# Reading a minibinder interface on an ABC transporter ATPase

Our starting design is a helical minibinder of 63 residues. Its target is an ABC transporter ATPase from Lutimonas, possibly just one domain of it. All structures and binding outcomes here are computed predictions, and none comes from an assay.

Target sequence: MMVSLQDMGPESKVYIFPSSRKFYTDELPVLEKKALKFCKEFKGVKTFFELRYGRFLVFIVSELTVLDLDQHNQLITFIQDLEKEFQLVLLDKVNVSFKQGEYVQMKEIPDFKKLIKNKGVSVKTVVFDHMINTKYEYENAWEMPAGQSWLAHFFN

Starting binder sequence: GPEDMSMQMLKIFVDVLEENGPDPIEVLSEILAEVEAKDDPELDDLAERLRAAIASLEVRRRR

Backbone model:
Amino acid sequence: MMVSLQDMGPESKVYIFPSSRKFYTDELPVLEKKALKFCKEFKGVKTFFELRYGRFLVFIVSELTVLDLDQHNQLITFIQDLEKEFQLVLLDKVNVSFKQGEYVQMKEIPDFKKLIKNKGVSVKTVVFDHMINTKYEYENAWEMPAGQSWLAHFFN
Amino acid sequence: GPEDMSMQMLKIFVDVLEENGPDPIEVLSEILAEVEAKDDPELDDLAERLRAAIASLEVRRRR
């Protein structure tokens, strides 16, 4: 069942799936329809879904519910179905997501290290931590300066 | 296999440990040590994902 983000407590669990490419504008109605159908099939589980920066699928589960293994598998299966339909990757290996001007970029770690060496990014570059766990962290710690993030040690 | 685990599957594993299990940093560090000891290039991506997860957990604990 899909509910508003405002109805979810700060300890609600967050699952972020970075896409290998941006979704096209004409793909958004189909994505929304499929996400709504998935949320309806999750009866008894209050959920929220949004797409951030045209690229990051954000799925949030109410703190009143702890998903069991079968429910986690349902979520992963849904994500795999999206990968197949849209011909993109959402269950990815480690990539660095960061802001470059108005745009979000994704680079593999070796390529991000080259940007550090060439001064294309700095400790002030806004980076993403897609491993955050809660709605509170999503609102306050998902985006942060690279020097304060999981990437900080690459700048030493 | 474990070399095919996505970051999101690893996050789910960490979440399960945090609910009622041992310290996720200790578990991931032990797994990382085993992976590194095998010195197997097919496991390089798994090692990188483990390092990223540990680094993220360490940032969260400093808050």
């Amino acid at each position: 069942m899909m509910v508003s983000l405002q109805d979810m407590g700060p300890e609600s669990k967050v699952y972020i799936f970075p896409s290998s490419r941006k979704f096209y504008t004409d793909e958004l109605p189909v994505l929304e329809k499929k996400a709504l159908k998935f949320c309806k099939e999750f009866k008894g589980v209050k959920t929220f879904f949004e797409l951030r920066y045209g690229r990051f699928l954000v799925f949030i589960v109410s703190e009143l519910t702890v998903l069991d293994l079968d429910q986690h598998n349902q979520l992963i299966t849904f994500i795999q179905d999206l990968e197949k339909e849209f011909q993109l990757v959402l269950l990815d290996k480690v990539n660095v997501s960061f802001k470059q001007g108005e745009y979000v970029q994704m680079k593999e770690i070796p390529d991000f290290k080259k940007l550090i060496k060439n001064k294309g990014v700095s400790v002030k570059t806004v980076v993403f931590d897609h491993m955050i766990n809660t709605k509170y962290e999503y609102e306050n710690a998902w985006e942060m300066p690279a020097g304060q993030s999981w990437l900080a040690h690459f700048f030493n | 296999g474990p070399e095919d685990m996505s970051m999101q599957m690893l996050k789910i594993f960490v979440d399960v440990l945090e609910e009622n299990g041992p310290d996720p940093i200790e578990v991931l560090s032990e797994i990382l040590a085993e992976v590194e000891a095998k010195d197997d290039p097919e496991l390089d991506d798994l090692a990188e994902r483990l390092r990223a997860a540990i680094a993220s957990l360490e940032v969260r604990r400093r808050r």

The binder sits on helices 1 and 3. From helix 1, Met7 makes a backbone hydrogen bond with target Asp92, Lys11 bonds to the backbone of target Val14, and Ile12 rests against target Tyr15, His72 and Ile76. Helix 3 runs past target Val94, Met131 and Trp150, and its Arg60 forms a salt bridge with target Glu137.

Each mutant swaps binder residues in the current lead, the best design so far, and is compared with it.

## 1. Mutant E48Y/S56F

In the E48Y/S56F variant, predicted recognition of the target is far poorer than in the starting design. On helix 3, Glu48 lies against target Val94 and Ile109, while Ser56 hydrogen-bonds to target Asp129. Phenylalanine cannot make that bond, and either ring may crowd the interface, but the mutant has no reliable placement to inspect.

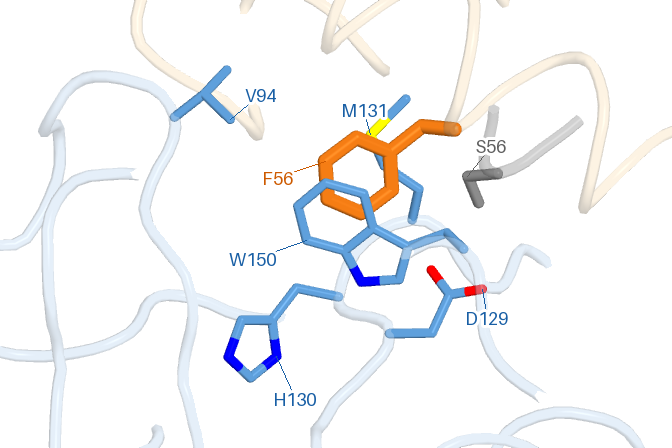
S56F near target Asp129 and Met131, with the old side chain gray, the new one orange and target residues blue. Only one of the repeated predictions is pictured each time, with dashes for its possible hydrogen bonds; some don't hold up in repeat predictions, and the text doesn't count them.

## 2. Mutant M9V/I12L

The M9V/I12L substitution reduces predicted affinity. In helix 1, Met9 reaches target Ile76, whereas the shorter valine finds no lasting partner. Leu12 keeps target His72 but gives up Tyr15 and Ile76. Thinner packing here plausibly contributes, and binder Met7 also loses its backbone bond.

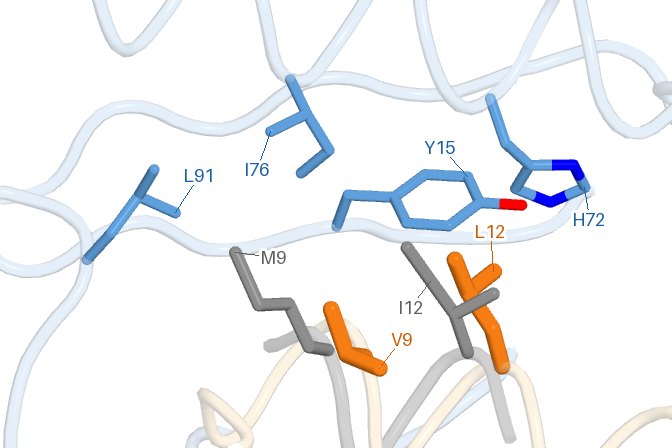
M9V and I12L beside target Tyr15, His72 and Ile76.

## 3. Mutant E48F/V59T

Basically, E48F/V59T pushes predicted binding sharply downward. The complex is too uncertain to show what replaces the contacts of Glu48, or that of Val59 with target Ser149. A ring at 48 is again suspect, although the more polar threonine could share the blame.

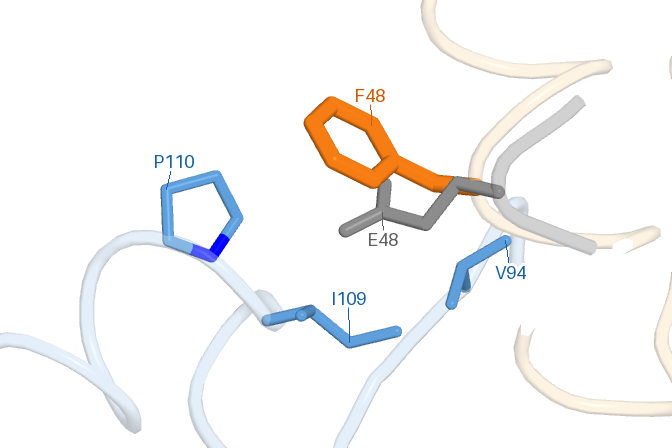
E48F near target Val94, Ile109 and Pro110.

## 4. Mutant R49K/A55P

Variant R49K/A55P, modelled against the target, shows a loss in affinity. Lys49 touches target Val94 as arginine does, and Pro55 keeps target Trp150 while adding His153. Proline lacks the amide hydrogen that a helix needs, so it may distort helix 3. The backbone bond of binder Met7 also disappears.

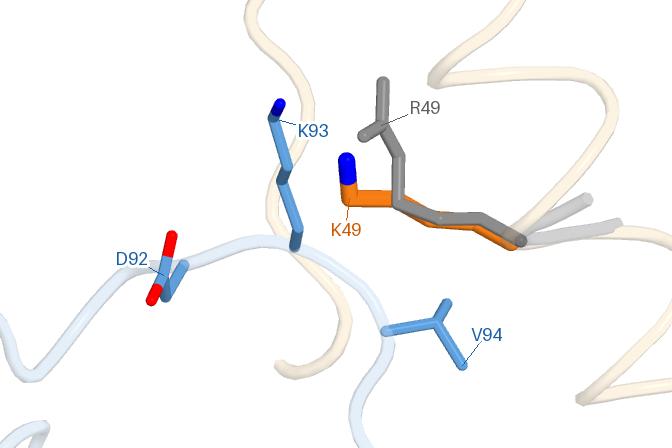
R49K beside target Asp92, Lys93 and Val94.

## 5. Mutant E18S/A52F

E18S/A52F greatly weakens predicted binding, and no dependable arrangement emerges. Glu18 in helix 1 only grazes target Asn133, but Ala52 in helix 3 nestles against target Val94 and Trp150. The likelier problem is a large ring in a space suited to a methyl group.

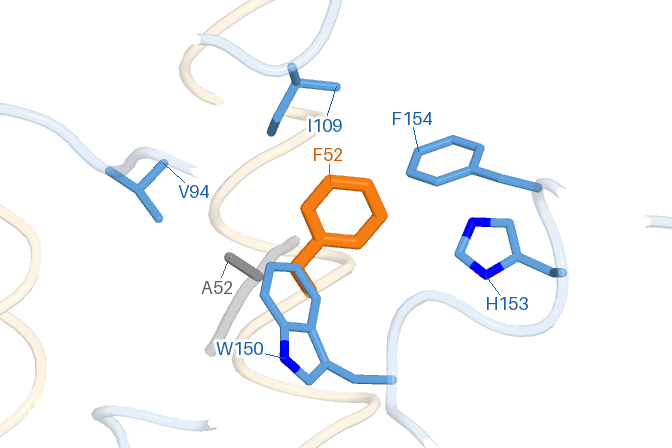
A52F near target Val94, Trp150 and Phe154.

## 6. Mutant K11E/R49E

In the K11E/R49E variant, computed recognition is much poorer than in the current lead. Both swaps reverse a positive charge. Lys11 donates a hydrogen bond to the backbone of target Val14, which glutamate cannot do, and Arg49 leans on target Val94. Without a trustworthy pose, the lost donor is only a plausible cause.

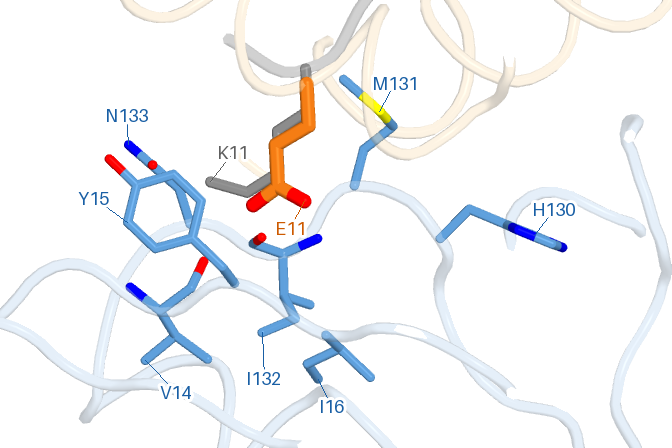
K11E near target Val14, Met131 and Asn133.

## 7. Mutant R49K/A52E

The R49K/A52E substitution lowers predicted affinity. Lys49 trades target Val94 for a salt bridge with target Asp92. Glu52 keeps target Trp150 but also leaves Val94, as does binder Met7. A carboxylate probably suits this nonpolar patch poorly, and the new salt bridge does not rescue the design.

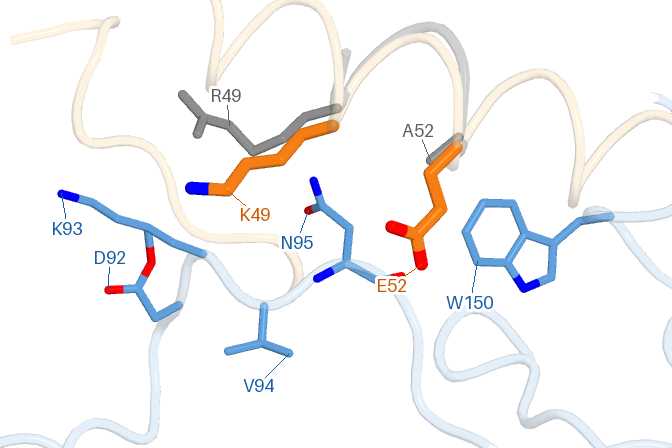
R49K and A52E beside target Asp92, Val94 and Trp150.

## 8. Mutant S6D/I12L

Basically, S6D/I12L leaves predicted binding about where it is, so the lead stands. Ser6, in the loop before helix 1, rests on target Leu91, which aspartate merely brushes. Leu12 again holds only target His72, but binder Met9 now joins it there. Its tolerance here points tentatively to M9V as the costly swap in mutant 2. Binder Met7 loses its backbone bond here too, so that loss need not be decisive.

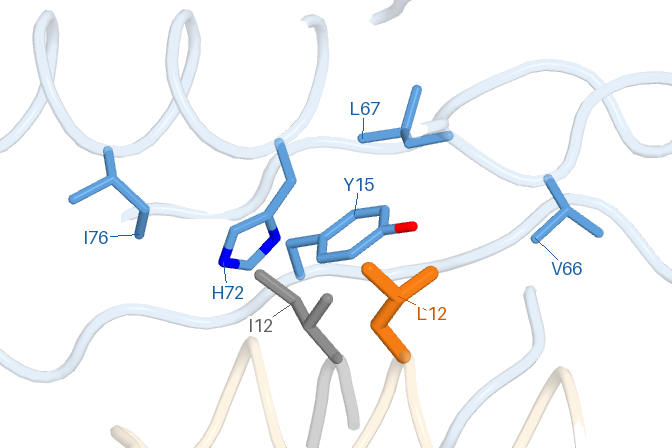
I12L beside target Tyr15, His72 and Ile76.

## 9. Mutant R60F/R63Y

Variant R60F/R63Y shows a large loss in computed affinity and cannot be placed with confidence. Arg60, late in helix 3, pairs with target Glu137, and the terminal Arg63 lies on target Met144. Neutral rings cannot form salt bridges, which may explain the drop.

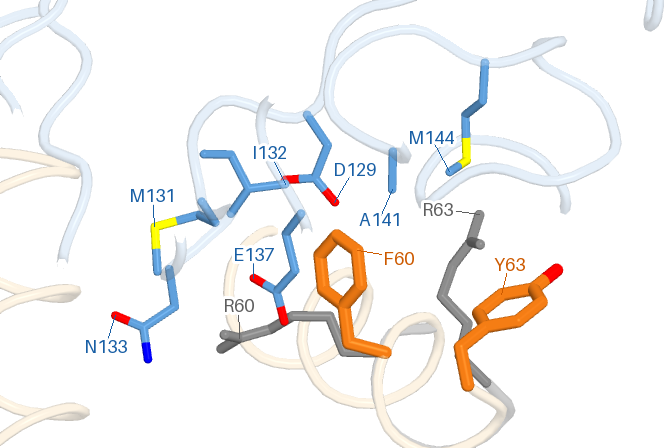
R60F and R63Y near target Glu137, Ala141 and Met144.

## 10. Mutant M7P/I12V

M7P/I12V severely weakens predicted binding, leaving the binder's position unresolved. Met7 covers target Val94 and Met131, and proline both removes that reach and constrains the backbone beside target Asp92. Valine shortens the side chain facing target Tyr15, His72 and Ile76. Either swap could loosen helix 1.

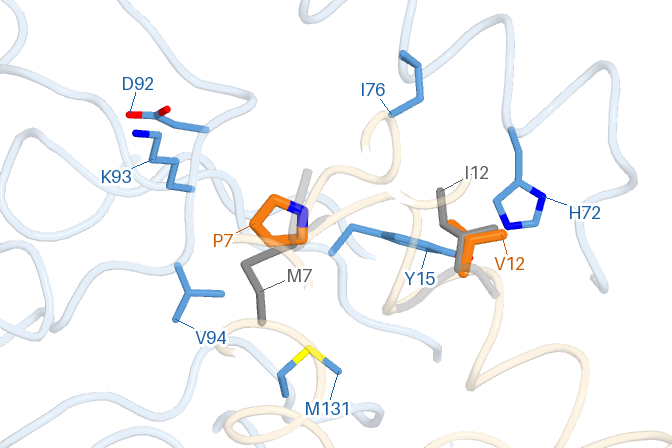
M7P and I12V near target Tyr15, Ile76, Asp92 and Met131.

## 11. Mutant D15I/R51E

In the D15I/R51E variant, predicted recognition is about equal to that of the current lead, which is retained. Binder Asp15 in helix 1 skims target Tyr15 and Asn133, whereas isoleucine settles on the tyrosine ring. Position 51 stays off the target with either charge. Added nonpolar contact does not guarantee a gain.

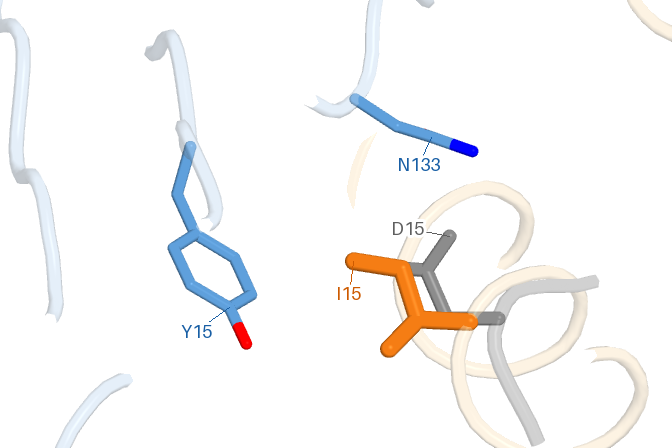
D15I beside target Tyr15 and Asn133.

## 12. Mutant M7K/A52I

The M7K/A52I substitution reduces modelled affinity. Lys7 keeps target Met131 but abandons Asp92 and Val94, bonding to the backbone of target Ile16. Ile52 exchanges target Val94 for Ile109, and binder Ile12 slips off target Tyr15 and Ile76. Once more, a bulkier residue at 52 accompanies a loss, perhaps by displacing the binder.

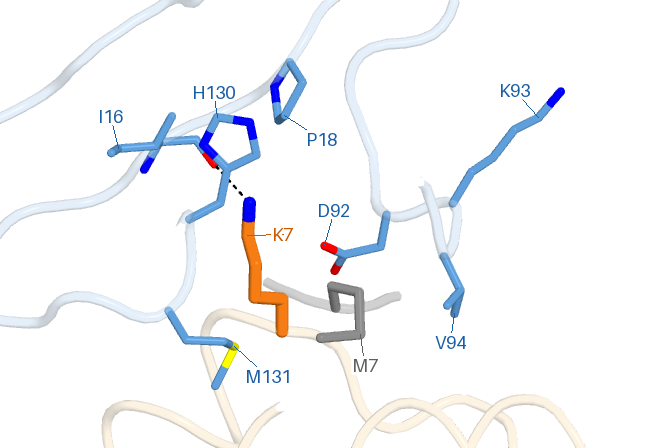
M7K beside target Ile16, His130 and Met131.

## 13. Mutant V16I/P22E

Basically, V16I/P22E pushes predicted binding upward, and this becomes the current lead. Neither position 16 in helix 1 nor position 22 in the following loop holds a target contact, before or after. Elsewhere, binder Val59 gains target Trp150, and binder Arg60 packs against target Asn133 and Glu137. The effect is presumably indirect, through the binder's own fold.

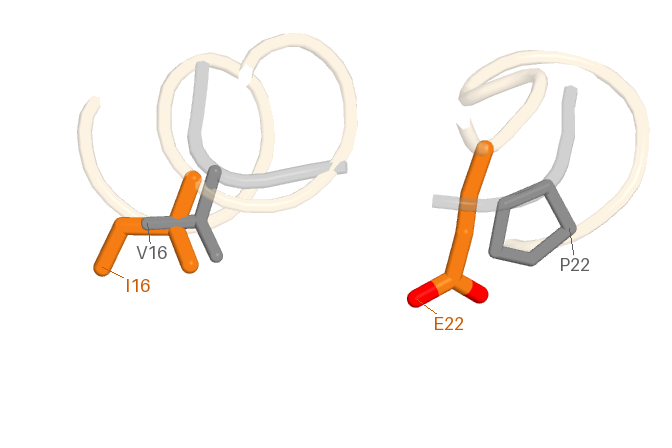
V16I and P22E, with no target residue near enough to draw.

## 14. Mutant E19D/L46Y

Variant E19D/L46Y shows a gain in predicted affinity, and both swaps carry forward. In the preceding lead, Glu19 of helix 1 rests on target Val66. The shorter aspartate instead forms a salt bridge with target Lys13, a more natural partner for an acid. Position 46 in helix 3 makes no steady target contact as leucine or tyrosine, though an internal contribution remains possible.

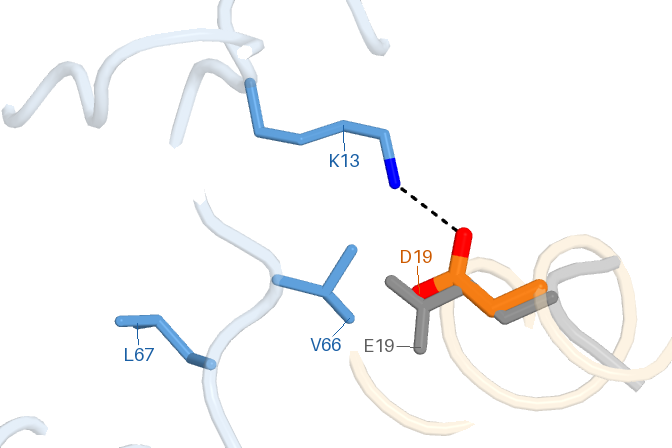
E19D beside target Lys13, Val66 and Leu67.

## 15. Mutant E48Y/R60E

E48Y/R60E drastically weakens predicted binding and yields no credible pose. In the current lead, Arg60 bonds to the backbone of target Met131 and pairs with target Glu137, so glutamate would set acid against acid. Tyrosine also replaces Glu48 against target Ile109. Each position has already figured in a large loss, and their effects cannot be separated.

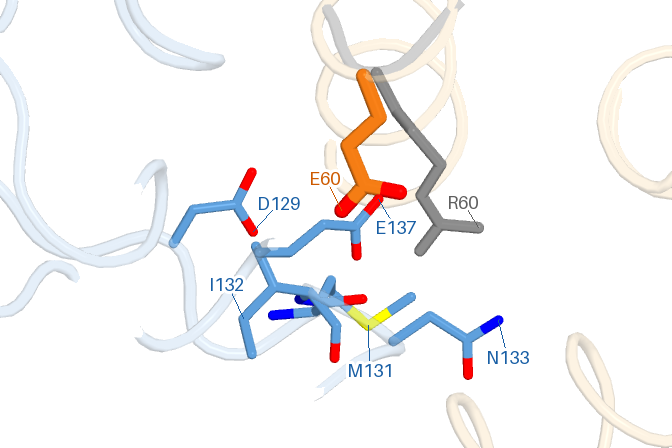
R60E, laid onto the earlier design's pose, near target Asp129, Met131 and Glu137.

## 16. Mutant M9E/R49S

In the M9E/R49S variant, predicted recognition improves, giving a new lead. Glu9 keeps methionine's contact with target Ile76, suggesting that reach matters more here than a nonpolar tip. Ser49 replaces arginine's packing on target Val94 with a hydrogen bond to its backbone. Meanwhile, binder Gln8 leaves target Leu91 and Asp92 for target Tyr15 and Ile16, bonding to the latter's backbone. These new bonds may account for the gain.

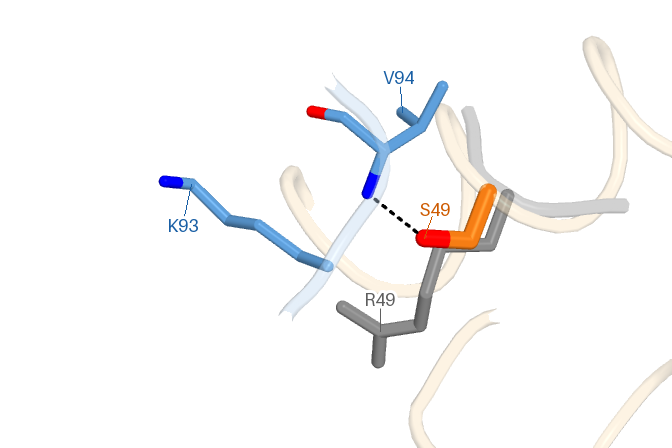
R49S beside target Lys93 and Val94.

## 17. Mutant Q8L/S49E

The Q8L/S49E substitution reduces predicted affinity, so neither swap is kept. Gln8 in helix 1 hydrogen-bonds to the backbones of target Ile16 and His130, while leucine can only pack, against target Tyr15, Phe17 and Leu91. Glu49 lies on target Lys93 and Val94 without serine's bond. Both swaps thus exchange directional bonds for simple contact, a likely source of the loss.

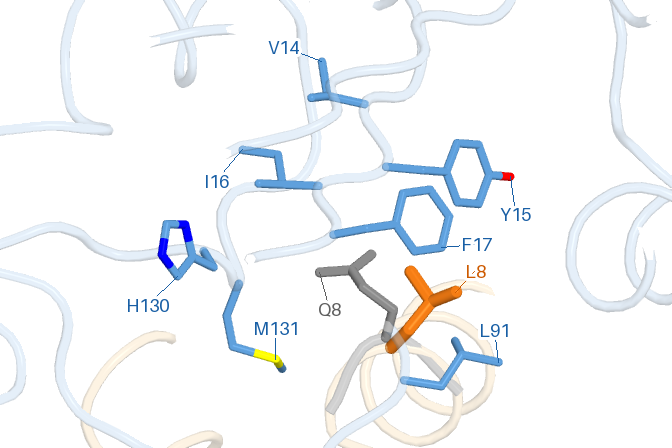
Q8L beside target Tyr15, Ile16, Phe17 and His130.

## What this target wants

The best design overall is mutant 16, which carries M9E/V16I/E19D/P22E/L46Y/R49S and is predicted to bind far better than the starting design.

Final binder sequence: GPEDMSMQELKIFVDILEDNGEDPIEVLSEILAEVEAKDDPELDDYAESLRAAIASLEVRRRR

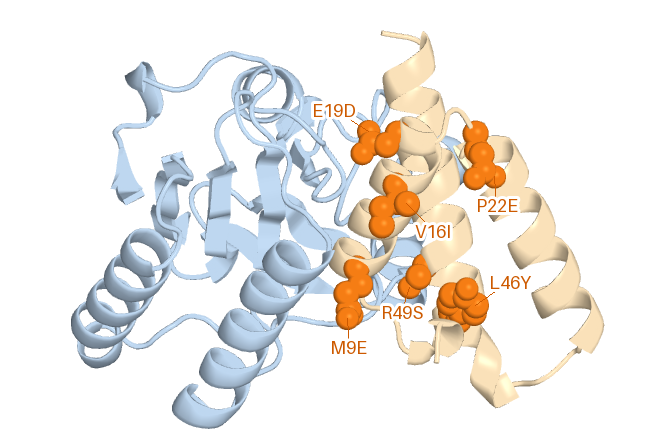
The final complex, with the target pale blue, the binder pale orange and side chains that differ from the start as orange spheres.

Because the swaps come in pairs, preferences at single positions are inferences. On helix 1, the predictions favor methionine at 7 against target Val94 and Met131, and hydrogen-bond donors, Gln8 and Lys11, facing the target's backbone. Position 9 seems to need enough length to reach target Ile76, and position 12 a sizeable aliphatic side chain by target His72. Aspartate at 19 accompanies a gain, although its salt bridge does not persist in the final model.

On helix 3, they favor Glu48 beside target Ile109, serine at 49 for the backbone of target Val94, and alanines at 52 and 55 against target Trp150. Ser56 supplies a hydroxyl for target Asp129, and Arg60 a positive charge for target Glu137. Positions off the interface, such as 16, 22 and 46, also merit attention.

The predictions argue against aromatic rings at 48, 56 and 60, bulk at 52, acids at 11, 49 and 60, and proline within either contacting helix.